Mutations in a nanobody directed at a Bacillus cereus group winged helix-turn-helix protein

A tyrosine on a short strand stands out at this site on the target, a winged helix-turn-helix domain-containing protein from the Bacillus cereus group. The binder is a nanobody, numbered sequentially along its chain. None of the binders was made or assayed, so all structures and binding outcomes are computed.

Target sequence: RELHVDSDAYKVYVNKVEVPLTTKEFEILQLLLQNEKKVLTRENILEKIWGYEYAGDTRMIDTHMKNIRKKLDIPYIKTVKGIGYKIDE

Starting binder: QVQLVESGGGLVQAGGSLRLSCAASGSDFVIEIMGWYRQAPGKQRELVAAIDSDGYTLYADSVKGRFTLSRDNAKNTVYLQMNSLKPEDTAVYYCNVEDYGEYWGQGTQVTVSS

Co-folded model of the target and the binder:
């Protein structure tokens, strides 16, 4: 598997090359990896990453996901239309 | 290399308004996510509001309905309109941008007197 995550260092590697992610991008990726094959809704992701004290357009999650996909260029992050996102090989 | 220039802070009476602005330079592209954090003395820095390049926003519940975040994509500039200000809004406000990296402004003081 070309993706390697160092959770202690907040670093991610693709084919042994470090890919710089923002803190929120890393946390979202880590959340998806911790829940592999499970669909996380946009609301679940927002609550886990920003907490219950924030409100807004869950479409902000789509923007973060677009950036993660662009930076990592891996096929594992799947959109489940109308529901959310998952990591599934 | 992105540089952030913040302006618009100051002293204001409770119930008043201020408008913060933050201009990002050094990027040839529209920055995807821009926003504001704040930190009051003795407290942790907290997100106030964020806005993406499409105009979708996220607000802290404590400011929703009082603060409005907007942006000018041509200038990579974000504006925070703060209305109905309360003494508990007193903090240093930091501009934040997320693109290939994570960048922070130097902070601007907002003080709301009772």
């Amino acid at each position: 598997r070309e993706l390697h995550v160092d959770s202690d260092a907040y670093k991610v590697y693709v084919n042994k090359v470090e890919v710089p992610l923002t803190t929120k991008e890393f946390e979202i990726l880590q959340l998806l990896l911790q829940n592999e094959k499970k669909v996380l809704t946009r609301e679940n992701i927002l609550e886990k990453i920003w907490g219950y004290e924030y409100a807004g357009d869950t479409r902000m999650i789509d923007t973060h996901m677009k950036n993660i996909r662009k930076k990592l260029d891996i096929p594992y992050i799947k959109t489940v239309k109308g529901i959310g996102y998952k990591i599934d090989e | 290399q992105v540089q952030l220039v913040e302006s618009g802070g100051g002293l204001v009476q409770a119930g008043g308004s201020l408008r913060l602005s933050c201009a990002a330079s050094g990027s040839d592209f529209v920055i995807e996510i821009m926003g504001w954090y704040r930190q009051a003395p003795g407290k942790q820095r907290e997100l106030v509001a964020a806005i993406d390049s499409d105009g979708y926003t996220l607000y802290a519940d404590s400011v929703k309905g009082r603060f409005t975040l907007s942006r000018d994509n041509a200038k990579n500039t974000v504006y925070l309109q703060m209305n109905s200000l309360k003494p508990e809004d007193t903090a240093v406000y930091y501009c934040n941008v997320e693109d290939y990296g994570e960048y922070w402004g130097q902070g601007t003081q907002v003080t709301v007197s009772s």

Initially, the binder's framework residues Leu47 and Ala60 rest against that tyrosine, target Tyr54. CDR2 runs along the adjoining backbone, while CDR1 and CDR3 reach the neighbouring helices and loops. Each mutant is built on and compared with the working design, the best so far.

(1) With glycine in place of Asp52 and methionine in place of Tyr56, both in CDR2, predicted affinity falls behind that of the working design. Asp52 originally hydrogen-bonds to target Thr63, and Tyr56 to target Arg59. Neither replacement side chain can reproduce these bonds, and the mutant cannot be placed reliably.

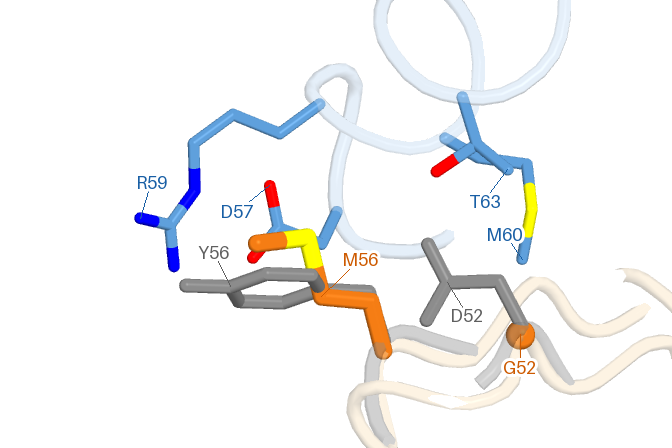
Glycine for Asp52 and methionine for Tyr56 near target Asp57, Arg59, Met60 and Thr63, with old side chains gray, new ones orange and target residues blue. The close-ups each come from a single predicted structure, whose polar contacts are dashed; the description keeps to bonds found in a majority of the models.

(2) Asparagine in place of both Ala50 (CDR2) and Gly101 (CDR3) gives an equivalent prediction, and the working design stays. Position 50 still only grazes target Met60, and position 101 shifts its faint contact from target Thr22 to Thr23. Hydrogen bonds to target Arg59, Lys71 and the Thr23 backbone disappear without evident cost.

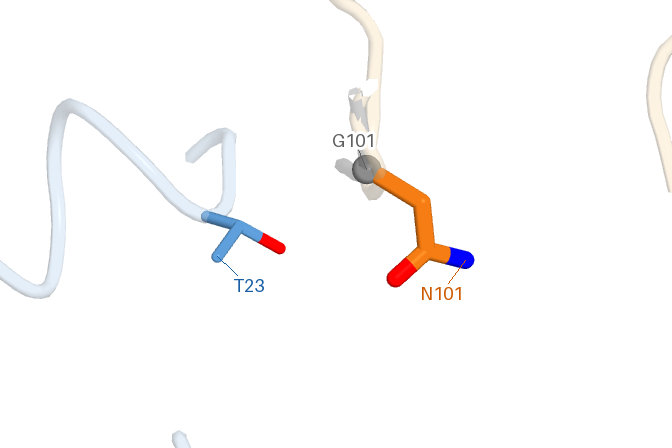
Asparagine for Gly101 beside target Thr23, with the old binder superposed on the new pose.

(3) Per the model, methionine in place of Ile33 (CDR1), phenylalanine in place of Tyr56 and alanine in place of Leu58 (both CDR2) probably impair recognition. No dependable complex emerges. Leu58 normally nestles against target Leu46, Trp50, Tyr54 and Ala55, a hydrophobic patch that alanine may be too small to fill, although the other mutations could contribute.

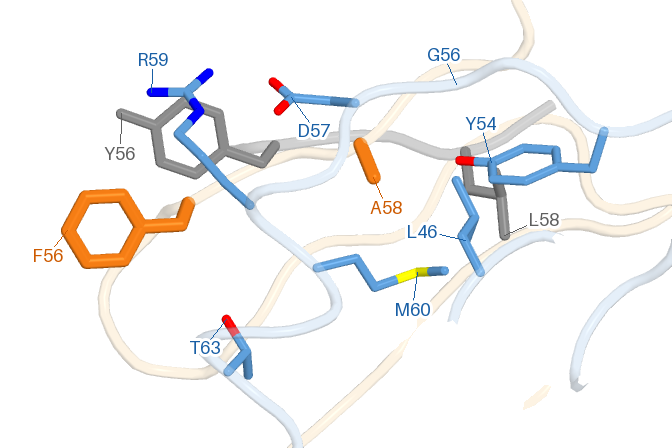
Alanine for Leu58 and phenylalanine for Tyr56 near target Leu46, Tyr54, Asp57 and Arg59.

(4) Bearing lysine in place of Leu58 and glycine in place of Tyr100 (CDR3), the binder is predicted to bind less strongly. Its position becomes uncertain. Tyr100 only brushes target Pro20, Lys70 and Lys71, so a charge in the hydrophobic patch is the likelier cause.

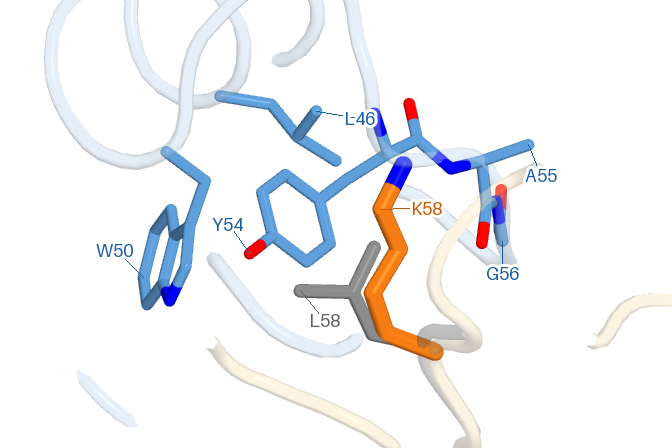
Lysine for Leu58, superposed on the earlier pose, near target Leu46, Trp50 and Tyr54.

(5) With asparagine in place of Asp52, arginine in place of Tyr56 and phenylalanine in place of Tyr100, computed affinity comes out behind. These mutations remove the carboxylate at target Thr63 and put a positive charge near target Arg59. Without a reliable complex, their effects cannot be separated.

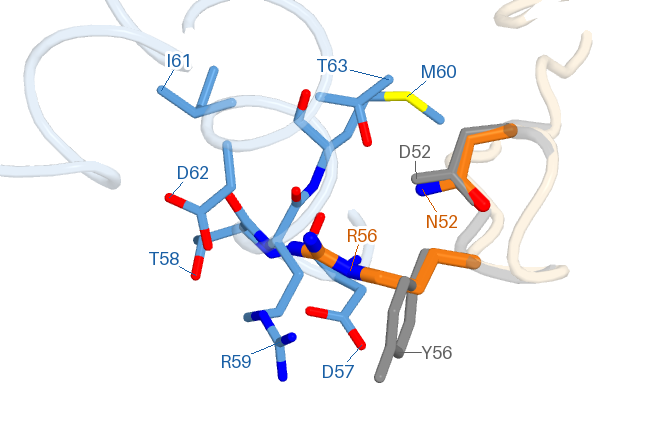
Asparagine for Asp52 and arginine for Tyr56, superposed on the earlier pose, near target Asp57, Arg59 and Thr63.

(6) Serine in place of Thr57 (CDR2) is predicted to match the working design, which is retained. Either residue hydrogen-bonds to target Asp57, backbone to backbone, which probably makes the threonine methyl group dispensable.

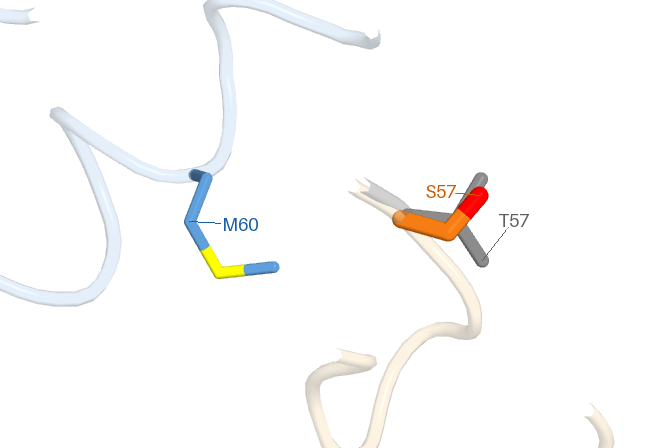
Serine for Thr57 near target Met60.

(7) Per the model, lysine in place of Tyr59 (CDR2) and aspartate in place of Tyr100 probably enhance recognition, and both are carried forward. Lys59 keeps the backbone bond to target Ala55. Asp100 turns a glancing contact into a backbone hydrogen bond to target Lys71, whose charge it may also complement. The pair gains despite binder Glu98 now lying near the like-charged target Glu25.

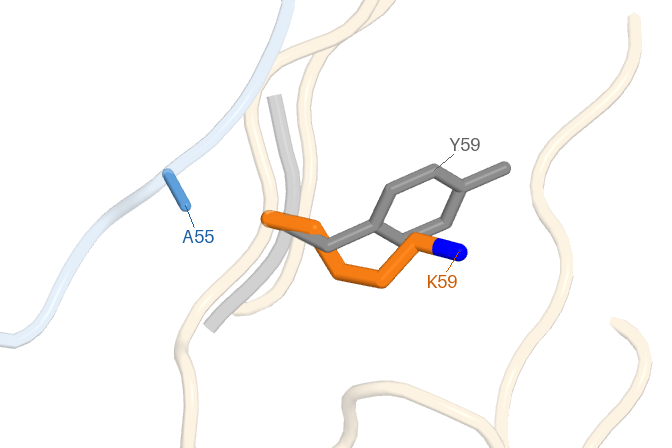
Lysine for Tyr59 beside target Ala55.

(8) Bearing serine in place of Phe29 (CDR1), methionine in place of Ile33 and arginine in place of Tyr56, the binder is predicted to bind more strongly and becomes the working design. Position 29 has no persistent contact before or after. Met33, like isoleucine, lies against target Met60, Thr63 and His64. Arg56 still covers target Asp57 and Arg59 but trades a hydrogen bond for a like-charge approach, and binder Asp52 loses touch with target Met60. These contacts do not explain the gain.

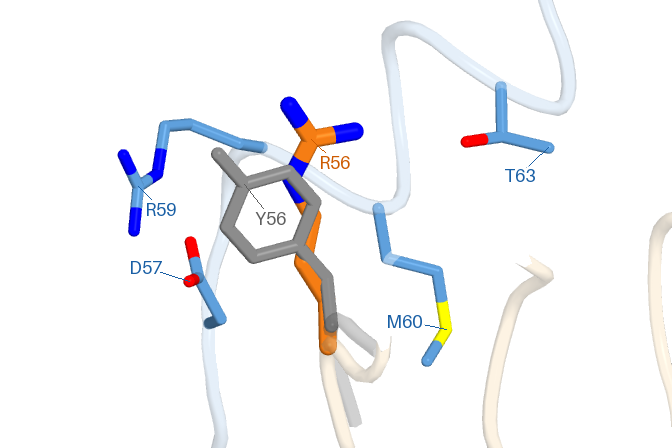
Arginine for Tyr56 among target Asp57, Arg59, Met60 and Thr63.

(9) With aspartate in place of Glu102 (CDR3), predicted affinity comes out ahead, and the mutation is kept. The shorter acid preserves the contact with target Thr22 and the hydrogen bonds to the side chain and backbone of target Thr23. Binder Glu98 gains a bond to target His64, suggesting that the loop settles more favourably.

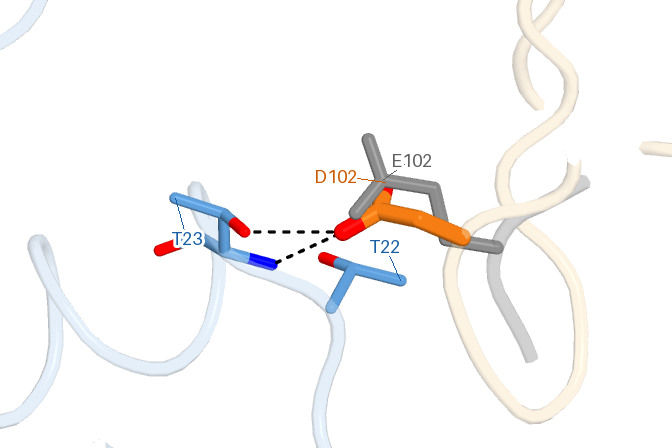
Aspartate for Glu102 beside target Thr22 and Thr23.

(10) A CDR2 mutant with methionine in place of Ile51, asparagine in place of Asp52 and valine in place of Lys59 is predicted to be far worse. Position 51 still skims target Met60, Asn52 keeps a bond to target Thr63, and Val59 keeps the backbone bond to target Ala55. Binder Arg56 even gains a salt bridge with target Asp57, although binder Leu58 leaves target Ala55. Such modest changes do not account for so large a loss.

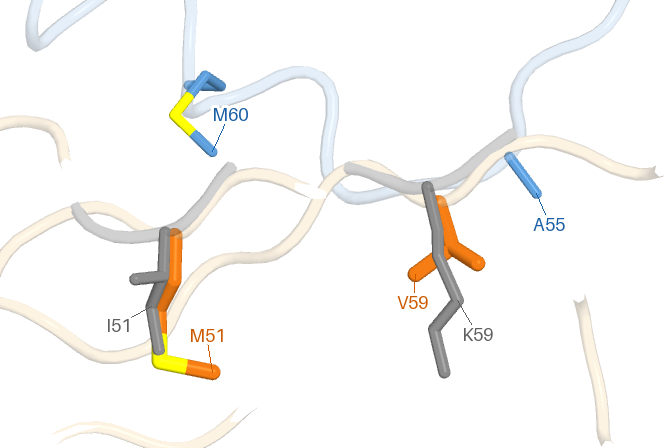
Valine for Lys59 and methionine for Ile51 near target Ala55 and Met60.

(11) Per the model, arginine in place of Asp52 alone probably impairs recognition severely. The binder finds no trustworthy placement. A short acid suits the hydroxyl of target Thr63, whereas a long cation presumably crowds it and may be repelled by target Arg59.

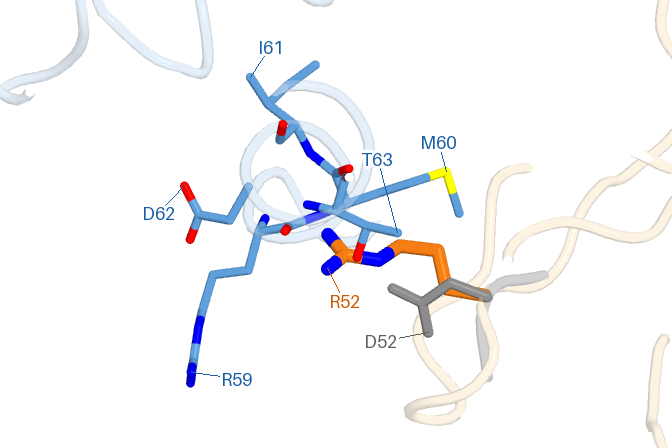
Arginine for Asp52, superposed on the earlier pose, near target Arg59, Met60 and Thr63.

(12) Bearing asparagine in place of Glu32 (CDR1) and histidine in place of Asp102, the binder is expected to bind far less strongly. The complex is no longer well defined. Glu32 had formed a salt bridge with target Lys66, and Asp102 hydrogen bonds with target Thr23; losing either acid could be responsible.

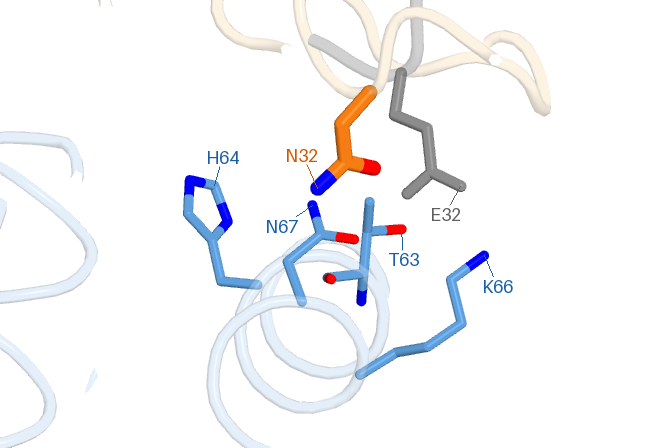
Asparagine for Glu32, superposed on the earlier pose, near target Thr63, Lys66 and Asn67.

(13) With threonine in place of both Ala50 and Gly101, computed affinity comes out ahead, and both enter the working design. Thr50 rests on target Met60, which alanine scarcely reached, plausibly helped by its branched methyl group. Thr101 lightly touches target Leu21 and Thr22, and binder Asp100 recovers its backbone bond to target Lys71, which had lapsed. Neither threonine can be credited separately.

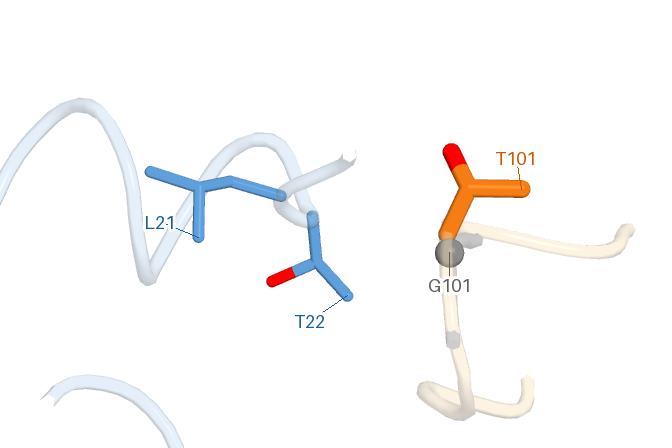
Threonine for Gly101 near target Leu21 and Thr22.

(14) Tyrosine in place of Arg56, valine in place of Leu58 and asparagine in place of Asp102 give a far worse prediction. No reliable arrangement results. The mutations disturb the contacts with target Asp57 and Arg59, the hydrophobic patch and target Thr23 at once, leaving the cause unresolved.

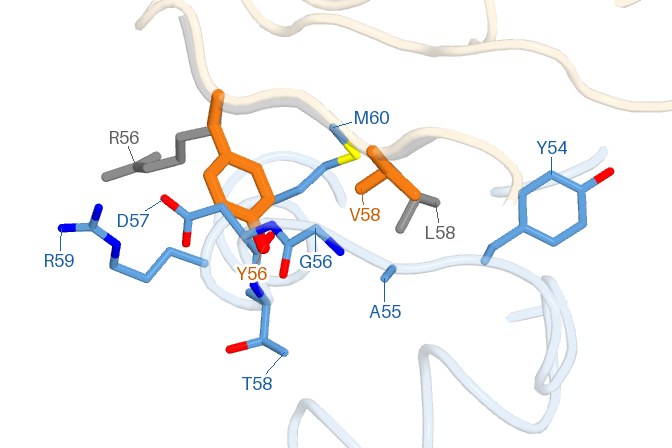
Valine for Leu58 and tyrosine for Arg56, superposed on the earlier pose, near target Tyr54, Asp57 and Arg59.

(15) Per the model, histidine in place of Glu32, asparagine in place of Thr57 and valine in place of Asp100 probably leave recognition intact; they are not adopted. His32 exchanges the salt bridge with target Lys66 for a hydrogen bond to target Asn67. Asn57 and Val100 keep their backbone bonds, and Val100 adds contact with target Pro20. The salt bridge thus appears replaceable, pointing tentatively to position 102 in mutant 12.

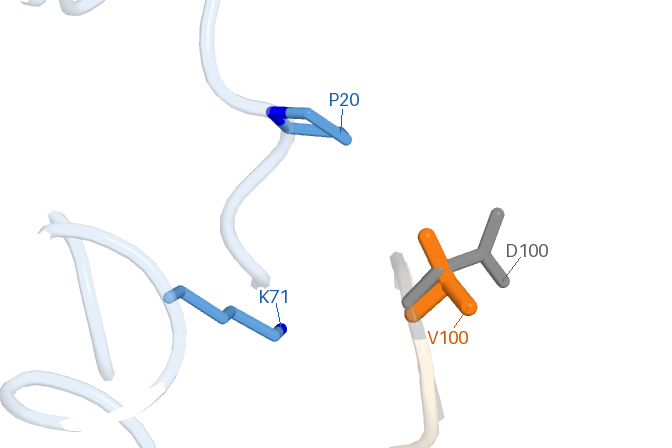
Valine for Asp100 near target Pro20 and Lys71.

(16) Bearing serine in place of Met33 and isoleucine in place of Lys59, the binder is predicted to bind much less strongly. Its placement is uncertain. Serine is probably too small to cover target Met60, Thr63 and His64. However, isoleucine branches next to the backbone, like Val59 in mutant 10, and might disturb the pairing with target Ala55.

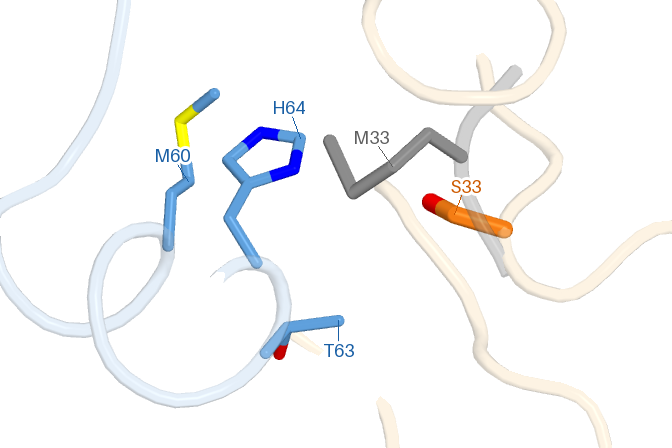
Serine for Met33 near target Met60, Thr63 and His64.

(17) With tyrosine in place of Arg56 alone, predicted affinity falls far behind. The binder docks differently, and position 56 leaves target Asp57 and Arg59 for Thr63 and Lys66. Arginine may benefit from the nearby acid, but tyrosine occupied this spot in the starting design, so the preference seems to depend on the other mutations.

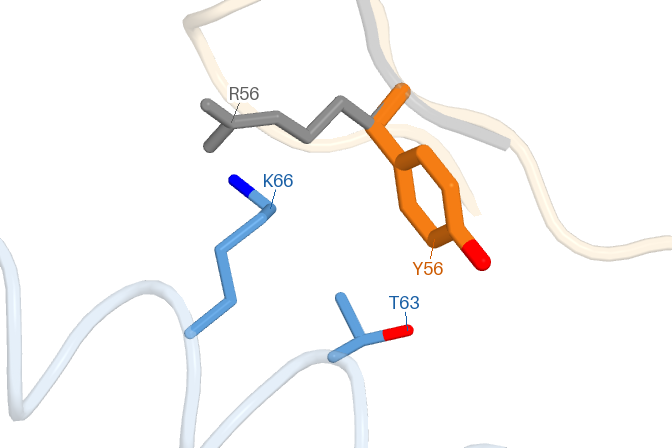
Tyrosine for Arg56 near target Thr63 and Lys66, with the old binder superposed on the new pose.

(18) Serine in place of Asp52 with proline in place of Arg56 is predicted to be far worse. In an altered pose, Ser52 merely brushes target Thr63 and Asn67, and Pro56 has no lasting contact. The hydrogen bond to target Thr63 is gone, and proline may also distort CDR2.

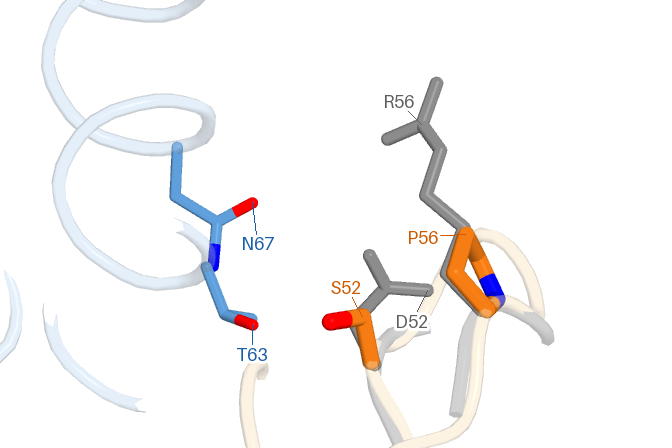
Proline for Arg56 and serine for Asp52 near target Thr63 and Asn67, with the old binder superposed on the new pose.

(19) Per the model, valine in place of Leu58 alone probably impairs recognition greatly. The binder shifts, and Val58 meets target Asp57, Arg59 and Met60, abandoning Leu46, Trp50, Tyr54 and Ala55. Hydrophobicity alone seems insufficient, as this patch apparently needs the reach of leucine.

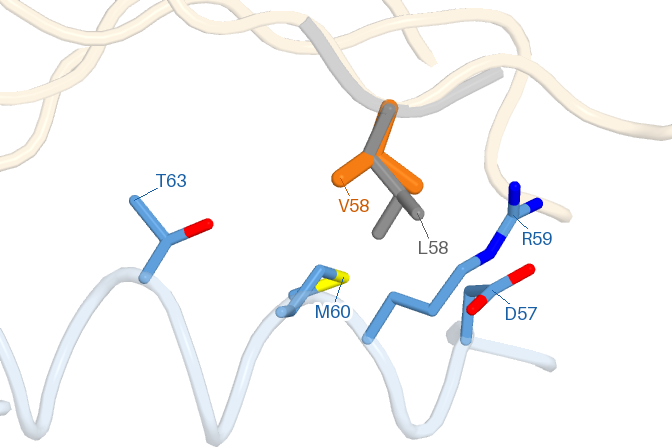
Valine for Leu58 near target Asp57, Arg59 and Met60, with the old binder superposed on the new pose.

The best design is mutant 13, which carries Ser29, Met33, Thr50, Arg56, Lys59, Asp100, Thr101 and Asp102. It is predicted to bind far better than the starting design, with a confidently modelled interface.

Final binder: QVQLVESGGGLVQAGGSLRLSCAASGSDSVIEMMGWYRQAPGKQRELVATIDSDGRTLKADSVKGRFTLSRDNAKNTVYLQMNSLKPEDTAVYYCNVEDDTDYWGQGTQVTVSS

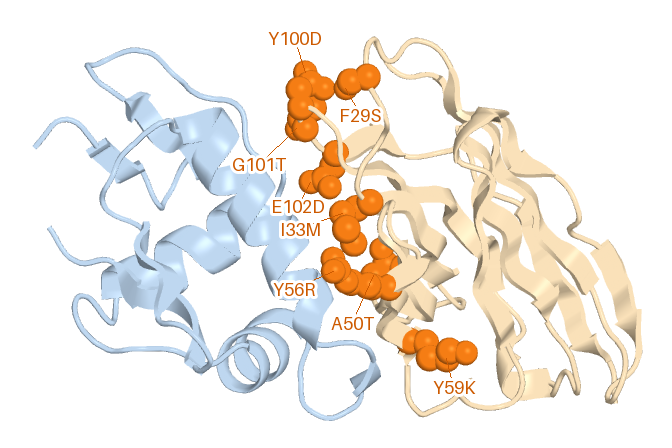
The final complex, with the target pale blue, the binder pale orange and side chains that differ from the start as orange spheres.

The predictions favor a binder centred on CDR2, with leucine at 58 filling the patch around target Trp50 and Tyr54, aspartate at 52 bonding to target Thr63 and, in this background, arginine at 56 over target Asp57 and Arg59. Positions 57 and 59 bond through their backbones: 57 tolerates small polar residues, while lysine at 59 accompanies a predicted gain. Methionine at 33 and threonine at 50 cover target Met60, and a short acid at 102 suits target Thr23. Positions 32 and 100 appear more permissive. The predictions argue most clearly against shortening Leu58, placing arginine at 52 or restoring tyrosine at 56. On evidence from combined mutations only, they also disfavor a charge at 58, serine at 33, valine or isoleucine at 59, and loss of the acid at 52 or 102.